Researcher: The target is a DUF1836 domain-containing protein from Lachnospiraceae, possibly just one domain of it.

Target sequence: MTDVHAEKIISALENFQMPAYAEIPDVGLYLKQVVKYINGYLDPVLSESLTISMVSNYVKQKLVPNPVHKMYLRDQIAFLFYISISKCVLSLDEIRFLLQVSQKKHTAEDAYELFRSQLETALHHIVREGDPIPAVGSDDSEERILLRNTVITISHKIYMDQYFYYSQLIEKEREQSNTAK

Starting minibinder: MSVEEADSMRKRFAKLAVEYEKTGSKSVLNQLEAVGDEYAKKAGLSYKQMAFIMGSYVEEYKAEQ

The two are predicted to dock like this:
């Protein structure tokens, strides 16, 4: 991996963050605003953007609580963050199962914050080769085991997607430089 | 701030934005900035978050005109 390759990946993953639950707007956003909002955070690290039709499908399949008067509030947006990220490695049926397991133990706020904390830690760990990815809550509950494994899988998928994305960019730059001579 | 109040403020902001684009009026610009500031304060949003929400809303408002 070239130095430029590594620097781009490191920058993307180190700069990754999700909004804290309290930072998510609770004023009611229209569907197009929600998609723009979420993609603003996720497009730097995900290979596919969230679309209007995807959100509509998630609501139809009852993965996301129904919007009120076509307005998406904080909880719906938090669910959409989780679904949008997890979908890179999980099917919708697998996501539904994990949401049901989580909802038995956690509020939407607690579940979101736990997922956010673990994912940010996992992504930062991959690029820094620092301490092992810590288990959040060292209990052996099925819910925590599933969350940890999901987050680890997502973080490796994101890394590989970034690797291939920047490999394609470097190859295009080499082709352009050769043709310019 | 209620969802209805937030929606009303976004609509007022969008109308002022269109008016400002037509006129260049400093009075309209001052009103636009005041509505944006009030929205951010009442919603507990940073200026950057407010600018995103209002900007994306104005784009959709103009597309529907």
């Amino acid at each position: 991996m070239t130095d430029v390759h590594a620097e781009k990946i490191i920058s993307a993953l180190e700069n990754f963050q999700m909004p804290a639950y309290a930072e998510i707007p609770d004023v009611g956003l229209y569907l197009k605003q929600v998609v723009k909002y979420i993609n603003g955070y996720l497009d730097p690290v995900l290979s596919e953007s969230l679309t209007i039709s995807m959100v509509s499908n998630y609501v139809k399949q009852k993965l996301v609580p129904n919007p009120v008067h076509k307005m998406y509030l904080r909880d719906q947006i938090a669910f959409l963050f989780y679904i949008s990220i997890s979908k890179c490695v999980l099917s919708l049926d697998e996501i539904r199962f994990l949401l049901q397991v989580s909802q038995k133990k956690h509020t939407a706020e607690d579940a979101y914050e736990l997922f956010r904390s673990q994912l940010e830690t996992a992504l930062h760990h991959i690029v820094r080769e620092g301490d092992p990815i810590p288990a959040v809550g060292s209990d052996d509950s099925e819910e925590r085991i599933l969350l940890r494994n999901t987050v680890i899988t997502i973080s490796h998928k994101i890394y590989m997607d970034q690797y291939f994305y920047y490999s394609q960019l470097i190859e295009k730059e080499r082709e352009q430089s050769n043709t310019a001579k | 701030m209620s969802v209805e109040e937030a929606d009303s403020m976004r609509k007022r902001f969008a109308k002022l934005a269109v008016e400002y684009e037509k006129t260049g009026s400093k009075s309209v610009l001052n009103q636009l900035e005041a509505v944006g500031d009030e929205y951010a304060k009442k919603a507990g949003l940073s200026y950057k978050q407010m600018a995103f929400i209002m900007g994306s809303y104005v784009e959709e408002y103009k597309a529907e005109q």

Modeller: Every structure and effect described here comes from computational prediction, not measurement.

Researcher: Is the S56A mutant predicted to bind the target worse?

Modeller: Yes, worse. S56, in the binder's third helix, hydrogen-bonds to the target's Q33. Alanine lacks the hydroxyl for that bond, which may matter in this sequence, but the mutant cannot be placed reliably on the target, so its contacts are unknown.

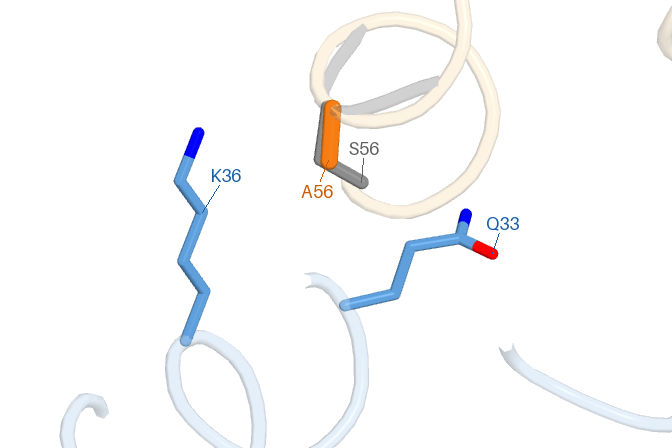
S56A laid onto the earlier design's pose near Q33 and K36, with the old side chain gray, the new one orange and target residues blue. The close-ups each come from a single predicted structure, whose polar contacts are dashed; the text counts only contacts that most of the models share.

Researcher: What is S56W expected to do to the interaction?

Modeller: It loosens it. Again the binding arrangement is uncertain. Tryptophan replaces serine's small hydroxyl with a large ring system, and there may be too little room beside the target's Q33.

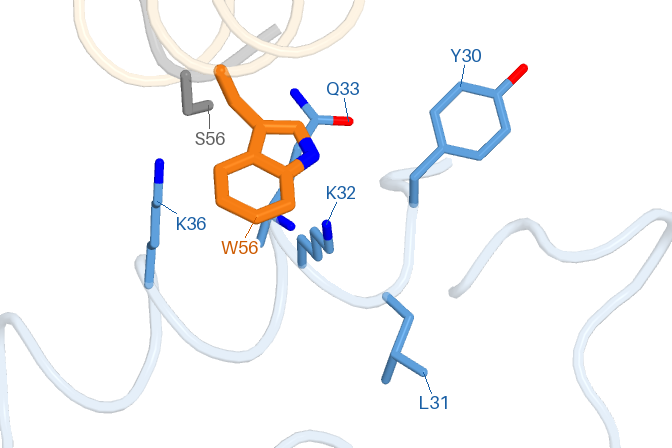
S56W laid onto the earlier design's pose, with target residues Y30, L31, K32, Q33 and K36.

Researcher: Would the binder be predicted to bind better or worse after A6S?

Modeller: Better. A6, in the first helix, rests against V27 in a target loop. Serine is nearly as small but adds a hydroxyl, and it hydrogen-bonds to the V27 backbone. Loops often leave backbone groups available for pairing, which probably explains the gain. This mutant becomes the current lead.

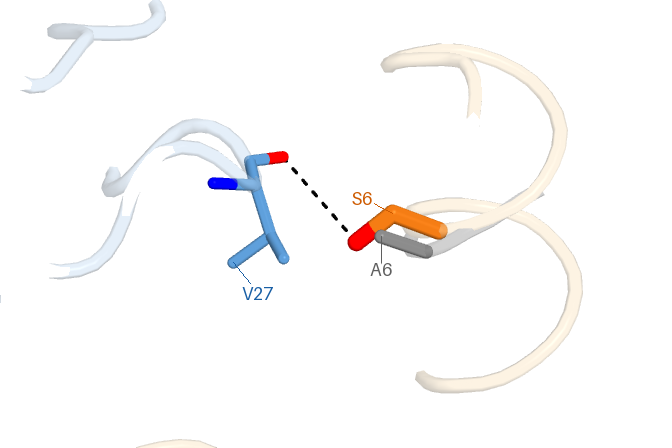
A6S beside the target's V27.

Researcher: Is predicted binding preserved, improved or reduced following R10Y?

Modeller: Improved. R10, one helical turn along, hydrogen-bonds to the backbone of the target's G28. Tyrosine keeps that bond and also lies against the target's Y30 and M71, while the binder's Y39 gains contact with V27. A ring with a polar tip seems to suit this mix of backbone and hydrophobic side chains. R10Y is carried forward.

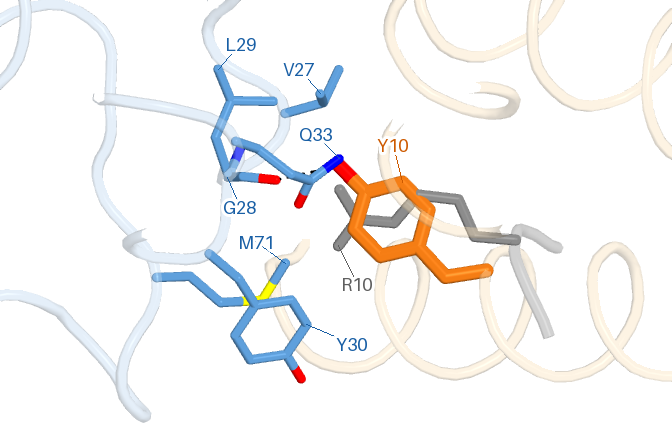
R10Y among target residues V27, G28, L29, Y30, Q33 and M71.

Researcher: Is the S56N mutant expected to bind worse than the current lead?

Modeller: Yes, worse. Asparagine gives up serine's hydrogen bond to the target's Q33 and leans on K36 instead. The binder's M1, S6 and Y10 gain contacts with the target's V27, M71 and Q33, respectively, without making up the difference. Even this modest increase in size may fit poorly, so serine stays.

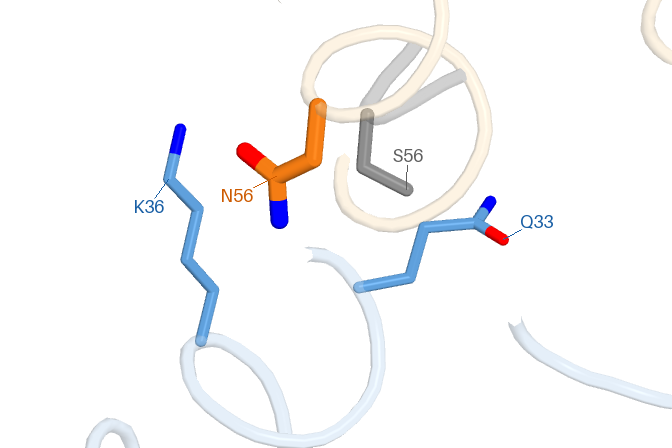
S56N with the target's Q33 and K36.

Researcher: What does Y10A do to the modelled interaction?

Modeller: Nothing notable; it holds. Alanine loses tyrosine's contacts with the target's G28, Y30 and M71. The binder also loses the S6 bond to V27, the Y39 contact there and the I53 backbone bond to Q33, while D7 settles against the target's Y30 and S56 against Q33. These contacts don't explain the even result, but it suggests the ring is dispensable. The current lead keeps Y10.

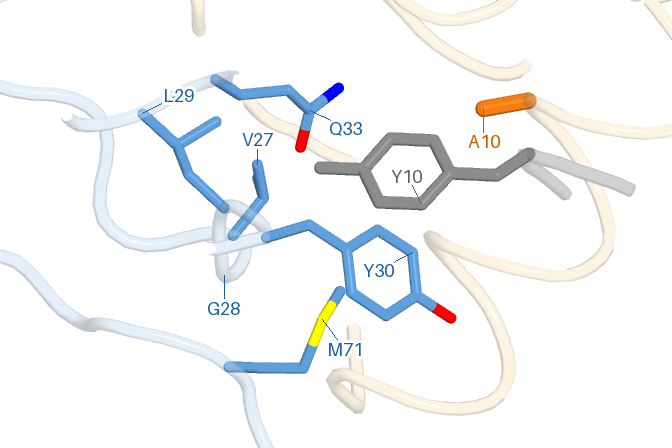
Y10A with target residues V27, G28, L29, Y30, Q33 and M71.

Researcher: Would predicted binding be better or worse after I53V and S56A together?

Modeller: Better. In the third helix, I53 touches the target's P25 and L29. The shorter valine leaves them for Q33, keeping the backbone hydrogen bond to that residue. A56 trades serine's hydrogen bond for close contact with the target's K32 and Q33.

Elsewhere, the binder's M1, D7 and Y10 gain contacts with V27, M71 and Q33, respectively, while Q49 loses its bond to the target's E23 backbone and F52 draws away from K36 and Y37. Smaller side chains may let the helix reseat around Q33. S56A alone fared worse in the starting design, and I53V has no separate test, so the credit belongs to the pair. Both enter the current lead.

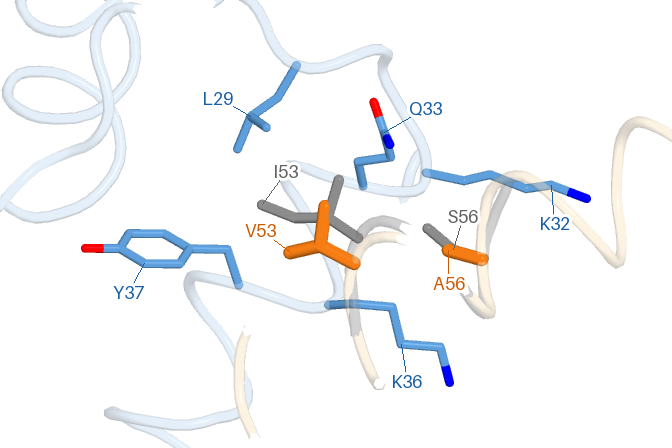
I53V and S56A, with the old binder laid onto the new pose, near target residues L29, K32, Q33, K36 and Y37.

Researcher: Is modelled binding preserved, improved or reduced following F52M?

Modeller: Improved. F52, in the third helix, now only grazes the target's K36, whereas methionine makes proper contact. Its flexible chain can probably follow the hydrocarbon stem of lysine more easily than a rigid ring can. The current lead takes M52.

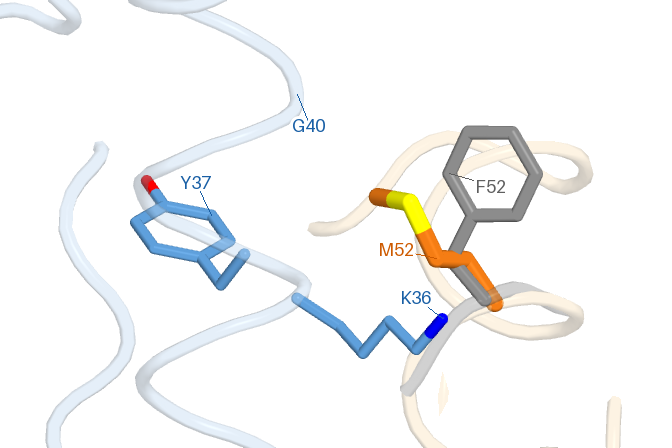
F52M near the target's K36, Y37 and G40.

Researcher: Is the M52W mutant predicted to bind worse?

Modeller: Yes, much worse. Tryptophan keeps the contact with the target's K36 and adds Y37. The binder's E4 and Q49 gain hydrogen bonds to H69 and the E23 backbone, and V53 reaches L29. However, D7 loses the target's M71, Y10 loses Q33 and L45 loses Y37. The bulky ring may push the binder into a poorer position despite the new contacts. Methionine stays.

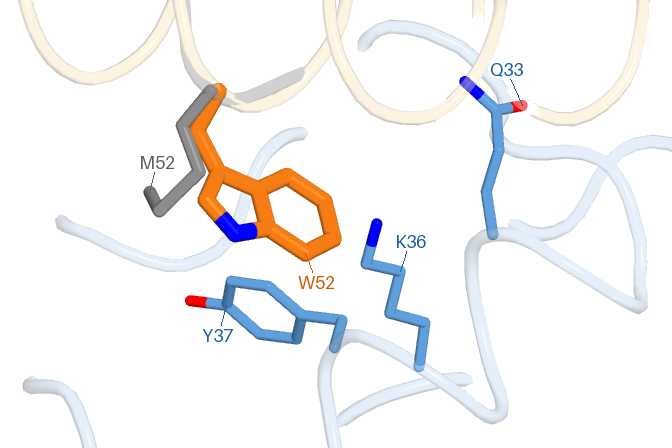
M52W, with the old binder laid onto the new pose, near target residues Q33, K36 and Y37.

Researcher: What should V3Y do to the interaction?

Modeller: The prediction barely changes. V3, early in the first helix, touches the target's M71, and tyrosine extends that to V68, H69 and L73. The binder's A56 gains K36, while D7 loses M71. There seems to be room for a ring here but no net benefit, and valine is kept.

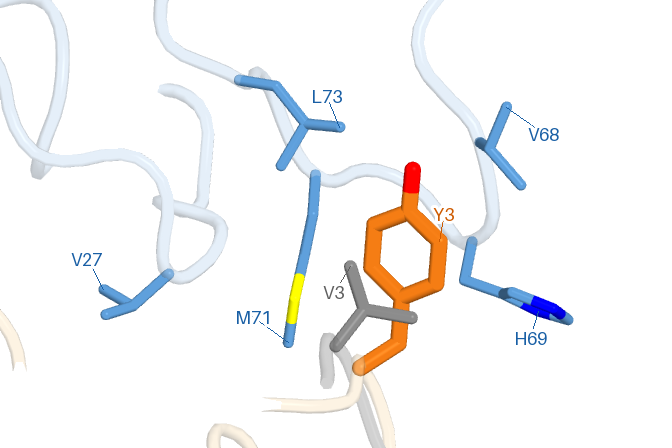
V3Y with target residues V27, V68, H69, M71 and L73.

Researcher: Is better or worse binding expected after A56D?

Modeller: Far worse. A56 sits against the target's K32 and Q33, and with aspartate no dependable arrangement of the complex emerges. The nearby lysines might seem to invite an acid, but aspartate is larger than alanine and costly to strip of water. That probably counts against it in a close fit, and the substitution is dropped.

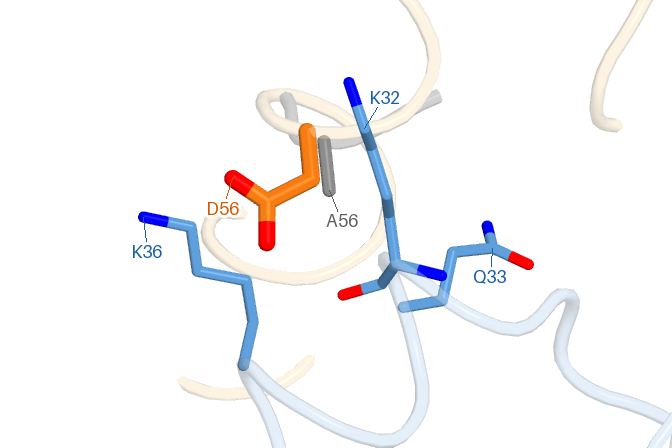
A56D laid onto the earlier design's pose, with the target's K32, Q33 and K36.

Researcher: Is predicted binding preserved, improved or reduced following E4R?

Modeller: Preserved. E4, in the first helix, just brushes the target's H69, and arginine finds no consistent partner. The position appears too peripheral for a charge reversal to matter. The current lead is unchanged.

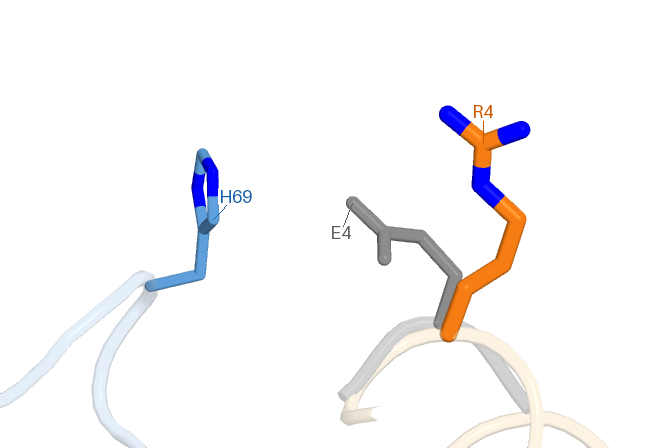
E4R near the target's H69.

Researcher: Should the E60Q mutant bind worse?

Modeller: No, about equally, by the prediction. E60, in the third helix, lies against the target's K32 and forms a salt bridge with it. Neutral glutamine only skims that lysine, and the binder's M52 loses contact with K36. The bridge may be worth little because water competes for both charges. E60 remains.

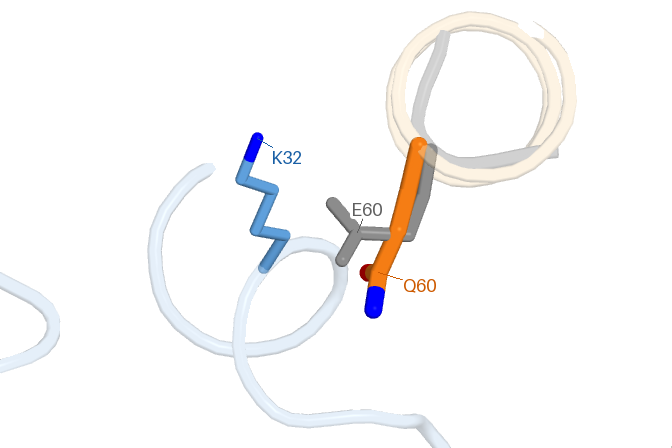
E60Q beside the target's K32.

Researcher: What do Y10V and V53I together do to the modelled interaction?

Modeller: They loosen it greatly. Valine at binder position 10 loses the bond to the G28 backbone and the contacts with Y30 and M71, and only just reaches the target's Q33. Isoleucine at 53 touches the target's L29, Q33 and Y37 but loses the backbone bond to Q33. The binder's S6 gains side-on contact with V27, while Y39 loses V27 and A56 loses Q33.

Y10A was tolerated earlier, so the missing ring may not be the whole cause. Valine's weak preference for helices or isoleucine's extra bulk could contribute, but this mutant cannot separate them. Neither substitution is kept.

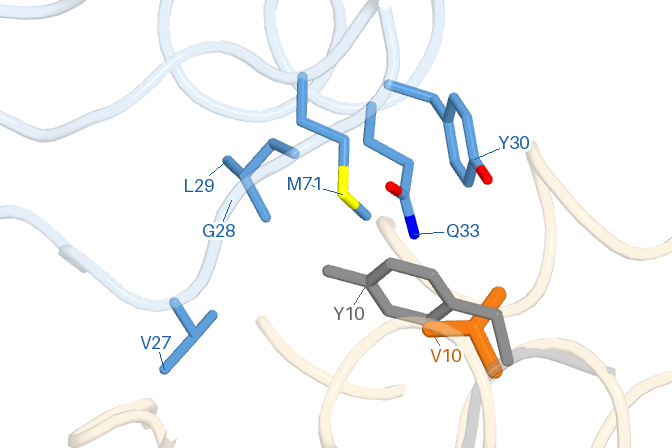
Y10V with target residues V27, G28, L29, Y30, Q33 and M71.

Researcher: Would S6F make predicted binding better or worse?

Modeller: Worse. S6 hydrogen-bonds to the target's V27 backbone and touches M71. Phenylalanine rests on V27 but does neither, and the binder's M1 and M52 lose their contacts with V27 and K36. Hydrophobic bulk appears a poor exchange for the small hydroxyl, so serine stays.

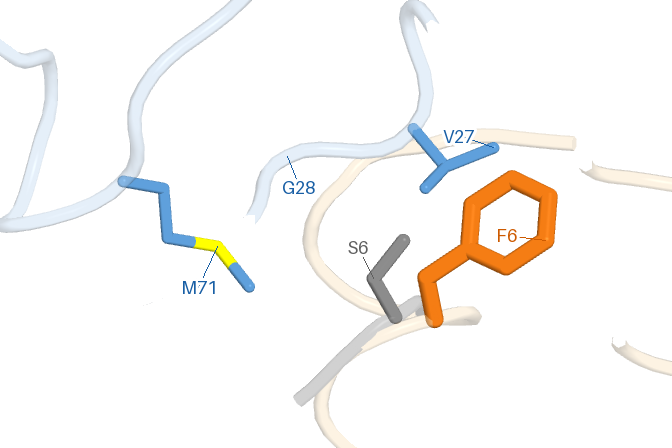
S6F near the target's V27, G28 and M71.

Researcher: Is expected binding preserved, improved or reduced following S6Q?

Modeller: Sharply reduced, and the mutant's position on the target is unresolved. Glutamine can form hydrogen bonds, but it may be too long to reproduce serine's bond to the target's V27 backbone. Polarity alone seems insufficient here, and S6 is retained.

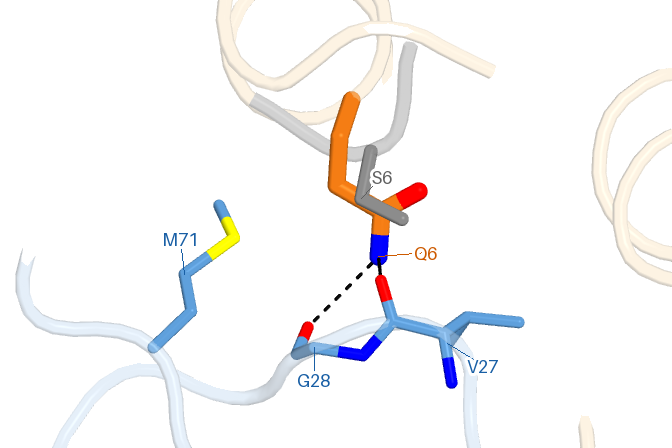
S6Q with the target's V27, G28 and M71.

Researcher: Which design comes out best overall?

Modeller: The one carrying A6S, R10Y, F52M, I53V and S56A. It is predicted to bind far better than the starting design, with a confidently modelled interface.

Final sequence: MSVEESDSMYKRFAKLAVEYEKTGSKSVLNQLEAVGDEYAKKAGLSYKQMAMVMGAYVEEYKAEQ

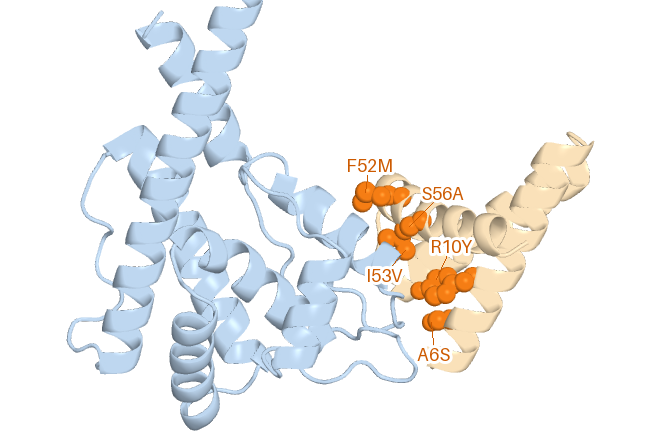
The final complex, with the target pale blue, the binder pale orange and the side chains that differ from the start as orange spheres.

Researcher: What does this target want from a binder?

Modeller: The predictions favor a close fit to the target's V27 to Y30 loop, with M71 nearby, and to its helix bearing K32, Q33 and K36.

At the loop, they favor a small hydrogen-bonding side chain at binder position 6, where serine reaches the V27 backbone. Tyrosine at 10 improves on arginine and spans G28, Y30, Q33 and M71, although alanine did about as well when tried. The binder's D7 and Y57 also engage Y30, and Y39 and A43 flank V27, but none of these is tested by substitution.

Against the target's helix, the predictions favor small side chains at 53 and 56, with valine and alanine taken together, and flexible methionine at 52 beside K36. They argue against phenylalanine or glutamine at 6, tryptophan at 52, asparagine, aspartate or tryptophan at 56, and valine at 10 combined with isoleucine at 53. Positions 3, 4 and 60 tolerate the substitutions tried without gain, so fit at the centre appears to matter more than extra contacts or charges at the edges.